Client: The target is a cytochrome c domain-containing protein from Spirosoma, possibly just one domain of it, and the binder is an antibody Fv.

Target sequence: MKPLFIGLILVNLVTMSCRKNDDIGVGPYTTTIACGALNPAQNLPWLRSLIDQFNADIVRAATYKGETYIDLYAYHWSCMGCHIYRCDGSSVDMSQLPTADREEITSRLWSQEPYVLYKRSL

Starting design: VH: QVQLQQSGPELVRPGVSVKISCKGSGYTFTDYAIHWVKQSHAESLEWIGVIYSKNGEVNYNQKFKDKATMTVDISSSTAYLELARLTSEDSAIYYCARVDVENLQMAYWGQGTLVTVSS VL: DIVMTQTPKFLLVSAGDKVTITCKASQSVVFLLTWYQQKPGQSPKLLIYYASTRHTGVPDRFTGSGYGTDFTFTISTVQAEDLAVYFCQQPLSEPNTFGGGTKVEIK

This is the structural model for those sequences.
């Protein structure tokens, strides 16, 4: 490994995913930015871990009142509003939010033109 | 081409159990979940739960958690719904369903399995 | 649970009539509202998702609208083949819940 490796982003060493079949770091979403990270589905450790843990198929982001919300969805789930997180990886209990906040966050995450951070290639 | 083929009708007595099947074809079975839906004669649909075909992970509607058991057999691409301690209230058509990836809604349905509980 | 109240329960109409069906949610589902059609002896068929988007192959006489708690499904010019029960459903939270259905018959 050459010094250039450090110049890329240290966690990319994780490159080191020895799994050839994992396409999180490949495809049209590698230029997305959320939560201060380029390609956050690969480069946010908590998010990459949740994608793997859940076998998630789609990851979306939305900003509302200065906060970024990350939604994970999997084709094997039945709840479109149950897996929402903040940038620190903490889960959001949507039932505890004021109705207006819950509605707007949901609307932005599931909009007709969502900000997609990851989508599993099938 | 996606198909969900369910087992045939069941006529059973109260107090026994029944296990109905849903065989998926035309897609990679382990990439999706199977949903189960009950339709009673009152023209009502009730979501029973969902099972992830890859690992058997389940999520039940609490109304059915003591009535229904969902399982999968990956080798035969088949999901199962077992209904315990049947009563006349369990007489219904039971459907399996799978989502469409484009809209994440249940677009593919089995033909339904009629369960009739008679005394 | 989010309760879905669907009205009317029954409609008897003539071919060419406009059909309007209402679905009311006990709490907001934003625009996450799905409509199904179930013809006699058949499984449910997905017609409309996200309140107003027609599923592929669904004729444009079927439309949906609404946001929050109040949703409307319309058949602009009903045809004999539209004889069915129509259901609304919310996919936002678990358990997913359905409306009680609206039976549409053609005289």
């Amino acid at each position: 490994m050459k010094p250039l490796f450090i110049g890329l982003i240290l966690v990319n060493l994780v490159t080191m995913s020895c799994r050839k079949n994992d396409d999180i770091g490949v495809g049209p979403y590698t230029t997305t930015i959320a939560c201060g990270a380029l390609n956050p589905a690969q480069n946010l450790p908590w998010l990459r871990s949740l994608i793997d843990q859940f076998n998630a198929d789609i990851v979306r982001a939305a900003t509302y009142k200065g906060e970024t919300y990350i939604d994970l969805y999997a084709y094997h789930w039945s709840c479109m509003g149950c897996h929402i997180y903040r940038c620190d990886g903490s889960s959001v209990d949507m039932s505890q939010l004021p109705t207006a906040d819950r509605e707007e966050i949901t609307s932005r995450l599931w909009s007709q033109e969502p900000y997609v951070l990851y989508k599993r290639s099938l | 081409q996606v198909q969900l083929q369910q087992s045939g009708p069941e006529l059973v007595r109260p107090g026994v159990s029944v296990k109905i099947s849903c065989k998926g074809s035309g897609y990679t079975f382990t990439d999706y979940a199977i949903h189960w839906v009950k339709q009673s004669h009152a023209e009502s649909l009730e979501w029973i739960g969902v099972i992830y075909s890859k690992n058997g992970e389940v999520n039940y509607n609490q109304k059915f958690k003591d009535k229904a058991t969902m399982t999968v057999d990956i080798s035969s691409s088949t999901a199962y719904l077992e209904l315990a301690r049947l009563t006349s209230e369990d007489s219904a058509i039971y459907y399996c369903a799978r989502v469409d990836v484009e809209n994440l809604q249940m677009a593919y349905w089995g033909q339904g399995t009629l369960v009739t509980v008679s005394s | 649970d989010i309760v879905m109240t669907q009205t009317p329960k029954f409609l008897l109409v003539s071919a060419g009539d406009k059909v309007t069906i209402t679905c009311k949610a006990s709490q907001s589902v934003v625009f996450l509202l799905t409509w199904y059609q179930q013809k006699p002896g058949q499984s449910p068929k997905l017609l409309i998702y996200y309140a107003s988007t027609r599923h592929t192959g669904v004729p444009d006489r079927f439309t949906g609208s609404g946001y929050g708690t109040d949703f409307t499904f319309t058949i602009s010019t009903v045809q004999a083949e539209d004889l069915a029960v129509y259901f609304c459903q919310q996919p936002l939270s678990e358990p997913n819940t359905f409306g009680g259905g609206t039976k549409v018959e053609i005289k």

Where do they meet?

Consultant: The site spans the target's loop from Tyr75 to Met80, a helical face from Arg102 to Trp110, and neighbouring strand and loop residues. H: and L: mark the binder's heavy and light chains, each numbered sequentially; unprefixed residues are the target's. All structures and changes in binding here are predicted, not measured.

Client: L:Val30 rests against Glu103, Thr106 and Ser107. What does L:Val30 to Asp do?

Consultant: The modelled interface deteriorates sharply, and no reliable pose emerges. A carboxylate beside Glu103 probably brings charge repulsion. The starting sequence remains the working design.

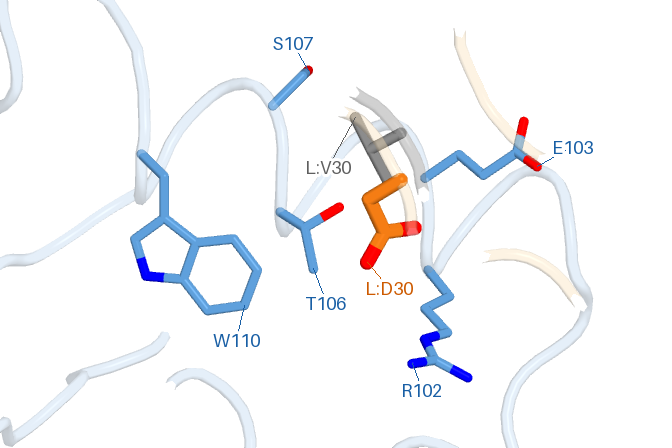
L:Val30 to Asp near Glu103, Thr106 and Ser107, with the old side chain gray, the new one orange and target residues blue. Only one of the repeated predictions is pictured each time, with dashes for its possible hydrogen bonds; only those that persist from model to model count as bonds in the text.

Client: H:Ala33 touches His76. What about H:Ala33 to Gly?

Consultant: The modelled interface improves greatly, and this becomes the working design. Glycine forms a backbone-to-backbone hydrogen bond with Tyr75, perhaps because losing the methyl lets the chains approach more closely.

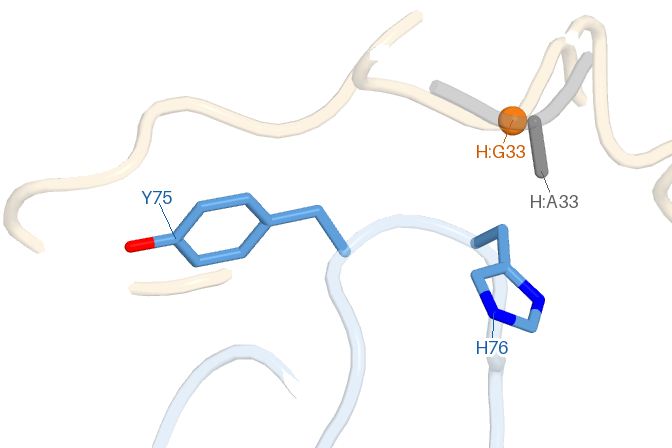
H:Ala33 to Gly beside Tyr75 and His76.

Client: Next is H:Leu104 to Trp. The leucine lies against Ile58, Tyr73, Tyr75 and Trp110.

Consultant: There is a large deterioration in the modelled interface. Tryptophan reaches Arg60 and Met80 but loses Trp110, while H:Gly33's hydrogen bond and L:Val30's contacts with Glu103 and Thr106 disappear. The bulky ring seems to displace the binder.

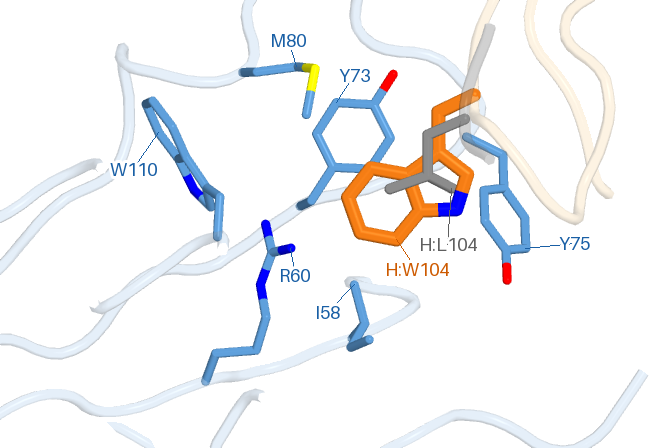
H:Leu104 to Trp among Ile58, Arg60, Tyr73, Tyr75, Met80 and Trp110.

Client: L:Ser28 hydrogen-bonds to Glu103 and, through the backbone, to Arg102. And L:Ser28 to Ala?

Consultant: The modelled interface deteriorates. Alanine still touches Glu103, but both bonds go, suggesting that the hydroxyl helps hold this loop against the helix.

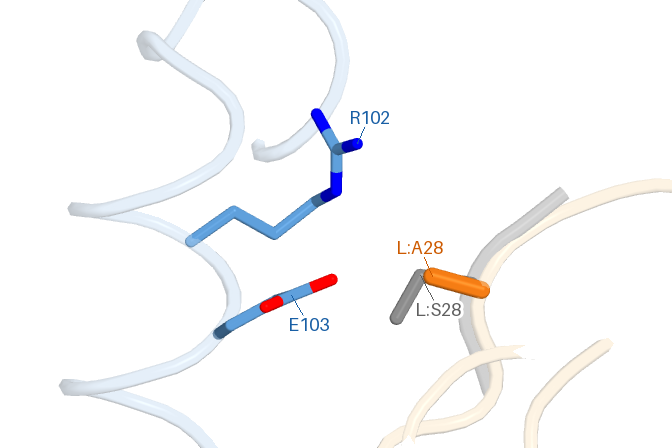
L:Ser28 to Ala near Arg102 and Glu103.

Client: L:Leu32 contacts Met80 and Trp110. How does L:Leu32 to Glu fare?

Consultant: The modelled interface deteriorates severely, leaving no trustworthy pose. Burying a charge against those nonpolar side chains is probably too costly.

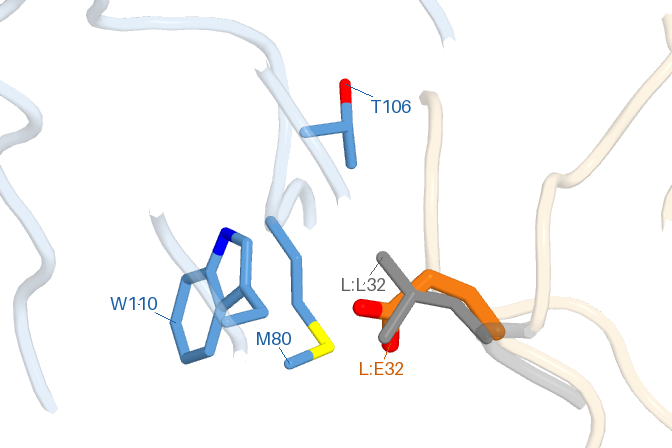
L:Leu32 to Glu, overlaid on the earlier design's pose, near Met80, Thr106 and Trp110.

Client: And L:Leu32 to Tyr, beside the same pair?

Consultant: Here the modelled interface deteriorates heavily. Tyrosine keeps both contacts, adds Thr106 and hydrogen-bonds to Trp110, but H:Gly33's bond to Tyr75 is lost. Accommodating the ring with its hydroxyl may shift the binder unfavourably.

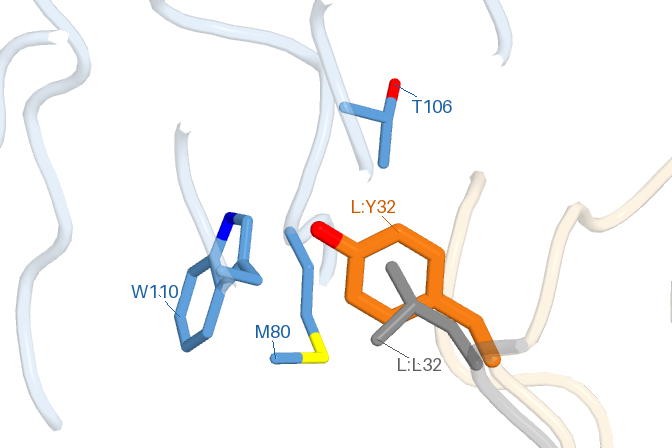
L:Leu32 to Tyr against Met80, Thr106 and Trp110.

Client: L:Phe31 leans on Ser107 and Trp110. What happens with L:Phe31 to Gly?

Consultant: The modelled interface holds about level, so phenylalanine stays. Glycine makes no lasting contact, but H:Leu104 gains Met80 and L:Tyr67 gains Ser107. Either these compensate or the ring contributes little.

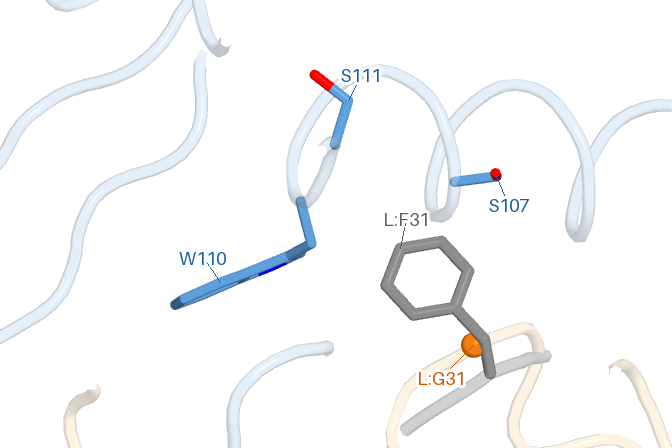
L:Phe31 to Gly near Ser107 and Trp110.

Client: L:Pro91 touches Met80 and shares a backbone hydrogen bond with it. What of L:Pro91 to Phe?

Consultant: With that substitution the modelled interface deteriorates. Both interactions survive and L:Asn96 gains contacts with Ser78, but H:Gly33's bond goes. Proline's compact, rigid ring may position the loop better.

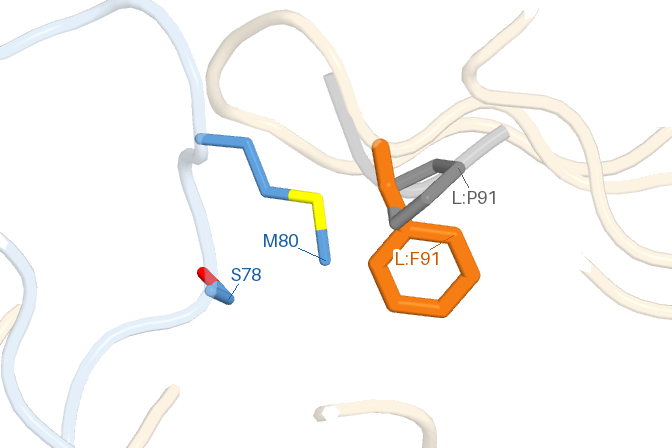
L:Pro91 to Phe near Ser78 and Met80.

Client: One variant combines H:Tyr52 to Ser, L:Phe31 to Ser and L:Leu92 to Ile. The original residues respectively touch Asn55 and His76, touch Ser107 and Trp110, and form backbone bonds with Met80 and Gly81.

Consultant: Together they make the modelled interface deteriorate. H:Ser52 keeps only His76, L:Ser31 has no stable contact, L:Ile92 retains the backbone bonds, and H:Val99 loses Tyr75. Since L:Phe31 already appears dispensable, I suspect the lost tyrosine, but this variant cannot separate the effects.

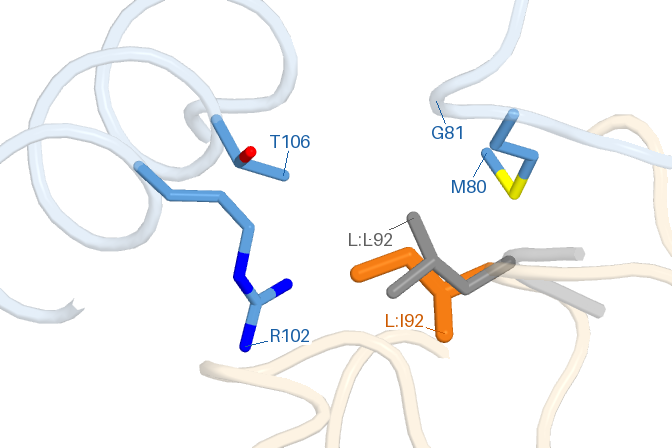
L:Leu92 to Ile near Met80, Gly81, Arg102 and Thr106.

Client: H:Tyr32 sits against Tyr75. What does H:Tyr32 to Phe give?

Consultant: An improvement in the modelled interface, so it joins the working design. The ring still meets Tyr75, and the contacts do not explain the gain. Possibly the hydroxyl sheds water without finding a partner.

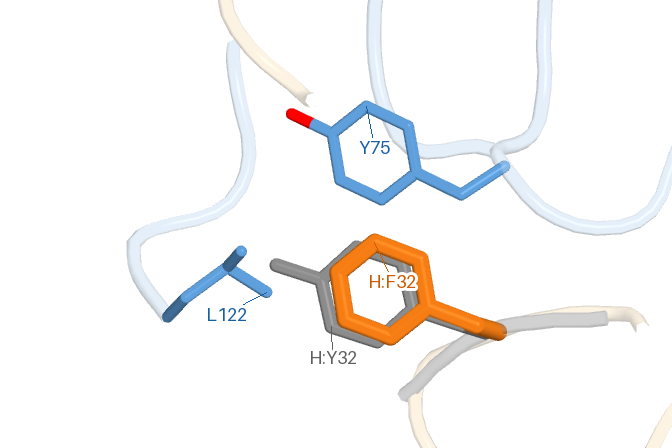
H:Tyr32 to Phe beside Tyr75 and Leu122.

Client: Now L:Leu32 to Phe, L:Leu92 to Tyr and L:Glu94 to Thr. L:Leu32 touches Met80 and Trp110, L:Leu92 makes its backbone bonds with Met80 and Gly81, and L:Glu94 hydrogen-bonds to Ser78 and contacts it and Cys79.

Consultant: The modelled interface improves, and all three enter the working design. L:Phe32 adds Thr106. L:Tyr92 gives up Gly81 but keeps the Met80 bond, packs against Met80 and hydrogen-bonds to Arg102. L:Thr94 bonds to Ser78's side chain and backbone.

Elsewhere, H:Lys54 bonds to Asn55, L:Tyr67 bonds to Glu103's backbone and H:Leu104 reaches Met80. H:Gly33's bond is lost, as are H:His35's contact with Ser78 and L:Val30's with Ser107. Fuller packing around Met80 may outweigh these losses, though no single substitution can take the credit.

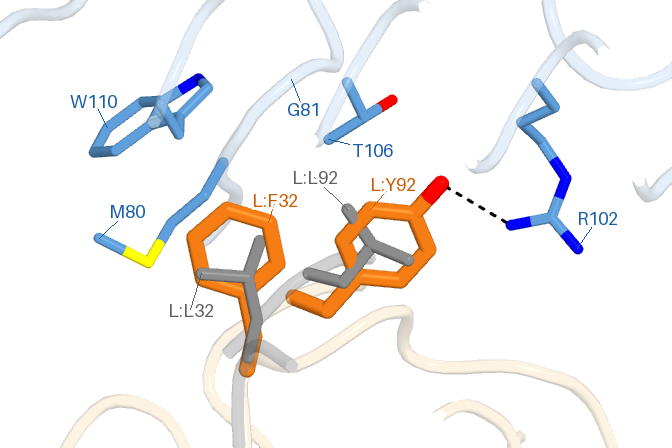
L:Leu92 to Tyr and L:Leu32 to Phe around Met80, Arg102, Thr106 and Trp110.

Client: L:Phe32 now spans Met80, Thr106 and Trp110. What about L:Phe32 to Val?

Consultant: The modelled interface deteriorates markedly. Valine misses Thr106, and H:Leu104 loses Ile58, Met80 and Trp110. H:Gly33's bond and the H:His35 contact return, and H:Asp31 meets Arg120, without making up the difference. Valine seems too small to support this hydrophobic cluster. Tyrosine's earlier result may therefore reflect its hydroxyl more than its ring, although the surrounding sequence differs.

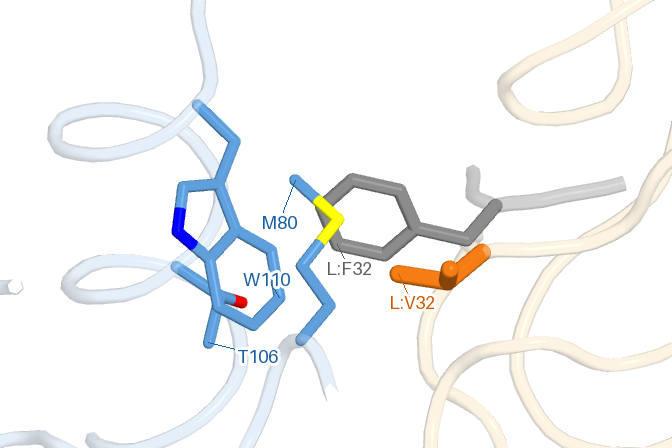
L:Phe32 to Val near Met80, Thr106 and Trp110.

Client: Consider H:Leu104 to Ile, L:Val30 to Leu and L:Ser93 to Leu. H:Leu104 contacts Ile58, Tyr73, Tyr75, Met80 and Trp110; L:Val30 contacts Glu103 and Thr106; L:Ser93 only grazes Ser78 and Cys79.

Consultant: For this trio, the modelled interface deteriorates substantially. H:Ile104 loses Ile58 and Tyr75, while both new leucines match their predecessors' contacts. L:Ser28 loses its Arg102 bond and Glu103 packing, and L:Tyr50 loses Met80. Isoleucine's branching may fit poorly, or L:Leu30 may nudge its loop; the cause is unresolved.

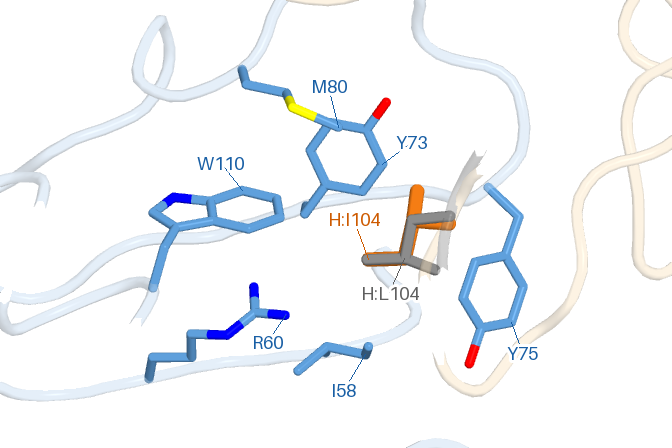
H:Leu104 to Ile among Ile58, Tyr73, Tyr75, Met80 and Trp110.

Client: Back to L:Phe31, on Ser107 and Trp110. How does L:Phe31 to Met compare?

Consultant: The modelled interface is essentially unchanged, and phenylalanine is retained. Methionine touches only Trp110. Together with the glycine result, this suggests a tolerant position.

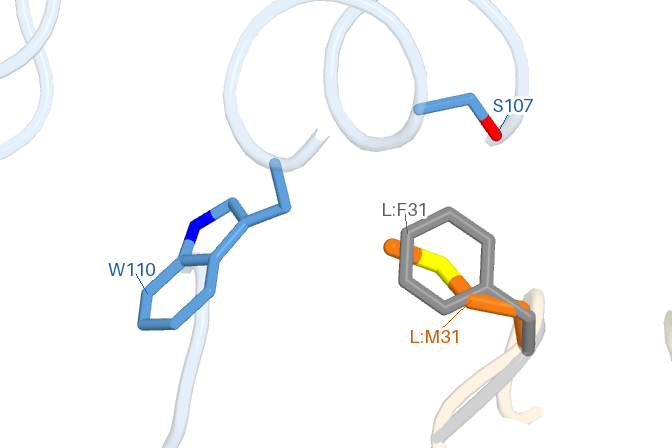
L:Phe31 to Met beside Ser107 and Trp110.

Client: And H:Tyr52 to Gly, where the tyrosine covers Asn55 and His76?

Consultant: The modelled interface deteriorates. Glycine scarcely reaches His76, and although H:Glu57 now touches and bonds to that histidine, H:Lys54 loses its Asn55 bond, H:Val99 loses Tyr75 and H:Leu104 loses Ile58. The ring probably steadies this side, consistent with the variant containing serine here.

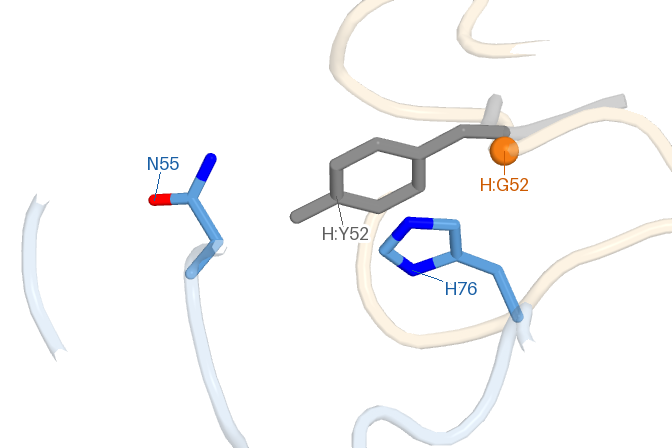
H:Tyr52 to Gly near Asn55 and His76.

Client: What about H:Leu104 to Met, within that cluster of Ile58, Tyr73, Tyr75, Met80 and Trp110?

Consultant: Little changes in the modelled interface, so leucine stays. Methionine keeps Tyr73, Tyr75 and Met80 but loses Ile58 and Trp110. A flexible nonpolar chain of similar size apparently suffices.

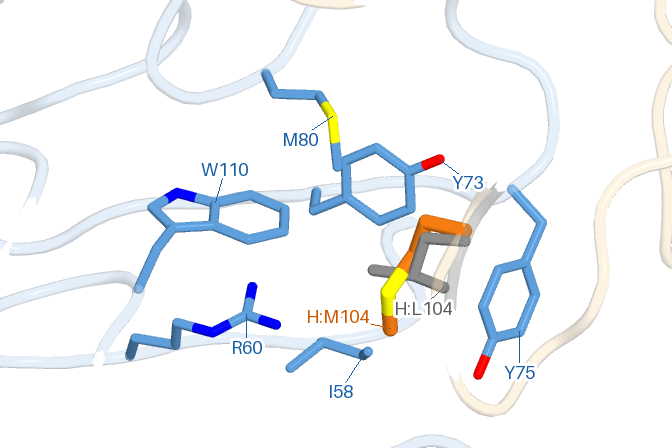
H:Leu104 to Met among Ile58, Tyr73, Tyr75, Met80 and Trp110.

Client: Which design is best overall?

Consultant: The one carrying H:Tyr32 to Phe, H:Ala33 to Gly, L:Leu32 to Phe, L:Leu92 to Tyr and L:Glu94 to Thr. Its modelled interface improves greatly on the start, and its pose is confidently predicted.

Final design: VH: QVQLQQSGPELVRPGVSVKISCKGSGYTFTDFGIHWVKQSHAESLEWIGVIYSKNGEVNYNQKFKDKATMTVDISSSTAYLELARLTSEDSAIYYCARVDVENLQMAYWGQGTLVTVSS VL: DIVMTQTPKFLLVSAGDKVTITCKASQSVVFFLTWYQQKPGQSPKLLIYYASTRHTGVPDRFTGSGYGTDFTFTISTVQAEDLAVYFCQQPYSTPNTFGGGTKVEIK

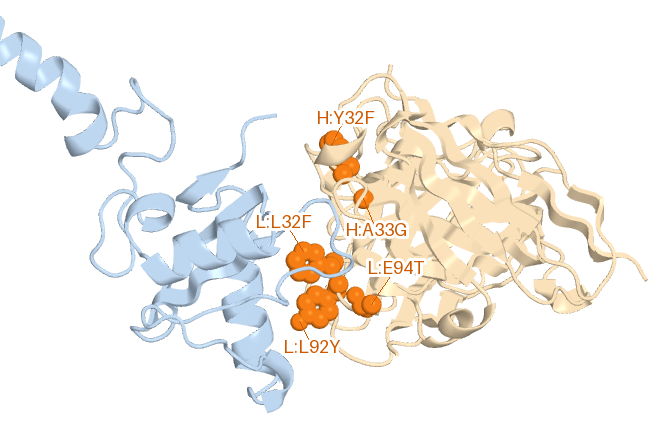
The whole final complex, with the target pale blue, the binder pale orange and side chains that differ from the start as orange spheres.

Client: So what does this target want from a binder?

Consultant: The predictions favor well-fitted nonpolar packing around Tyr75, Met80 and Trp110: phenylalanine at H:32 and L:32, leucine or methionine at H:104, and proline at L:91. They favor glycine at H:33, even though its hydrogen bond does not persist, and tyrosine at H:52 over Asn55 and His76.

Around that core, they favor L:Ser28 and L:Val30 against Glu103 and, as a set with L:Phe32, L:Tyr92 reaching Arg102 and L:Thr94 bonding to Ser78. L:31 has latitude.

They argue against acidic residues at L:30 or L:32, tyrosine or valine at L:32, large rings at H:104 or L:91, and stripping the side chain from H:52. Extra contacts are no guarantee of better predicted binding when the rest of the interface must shift to accommodate them.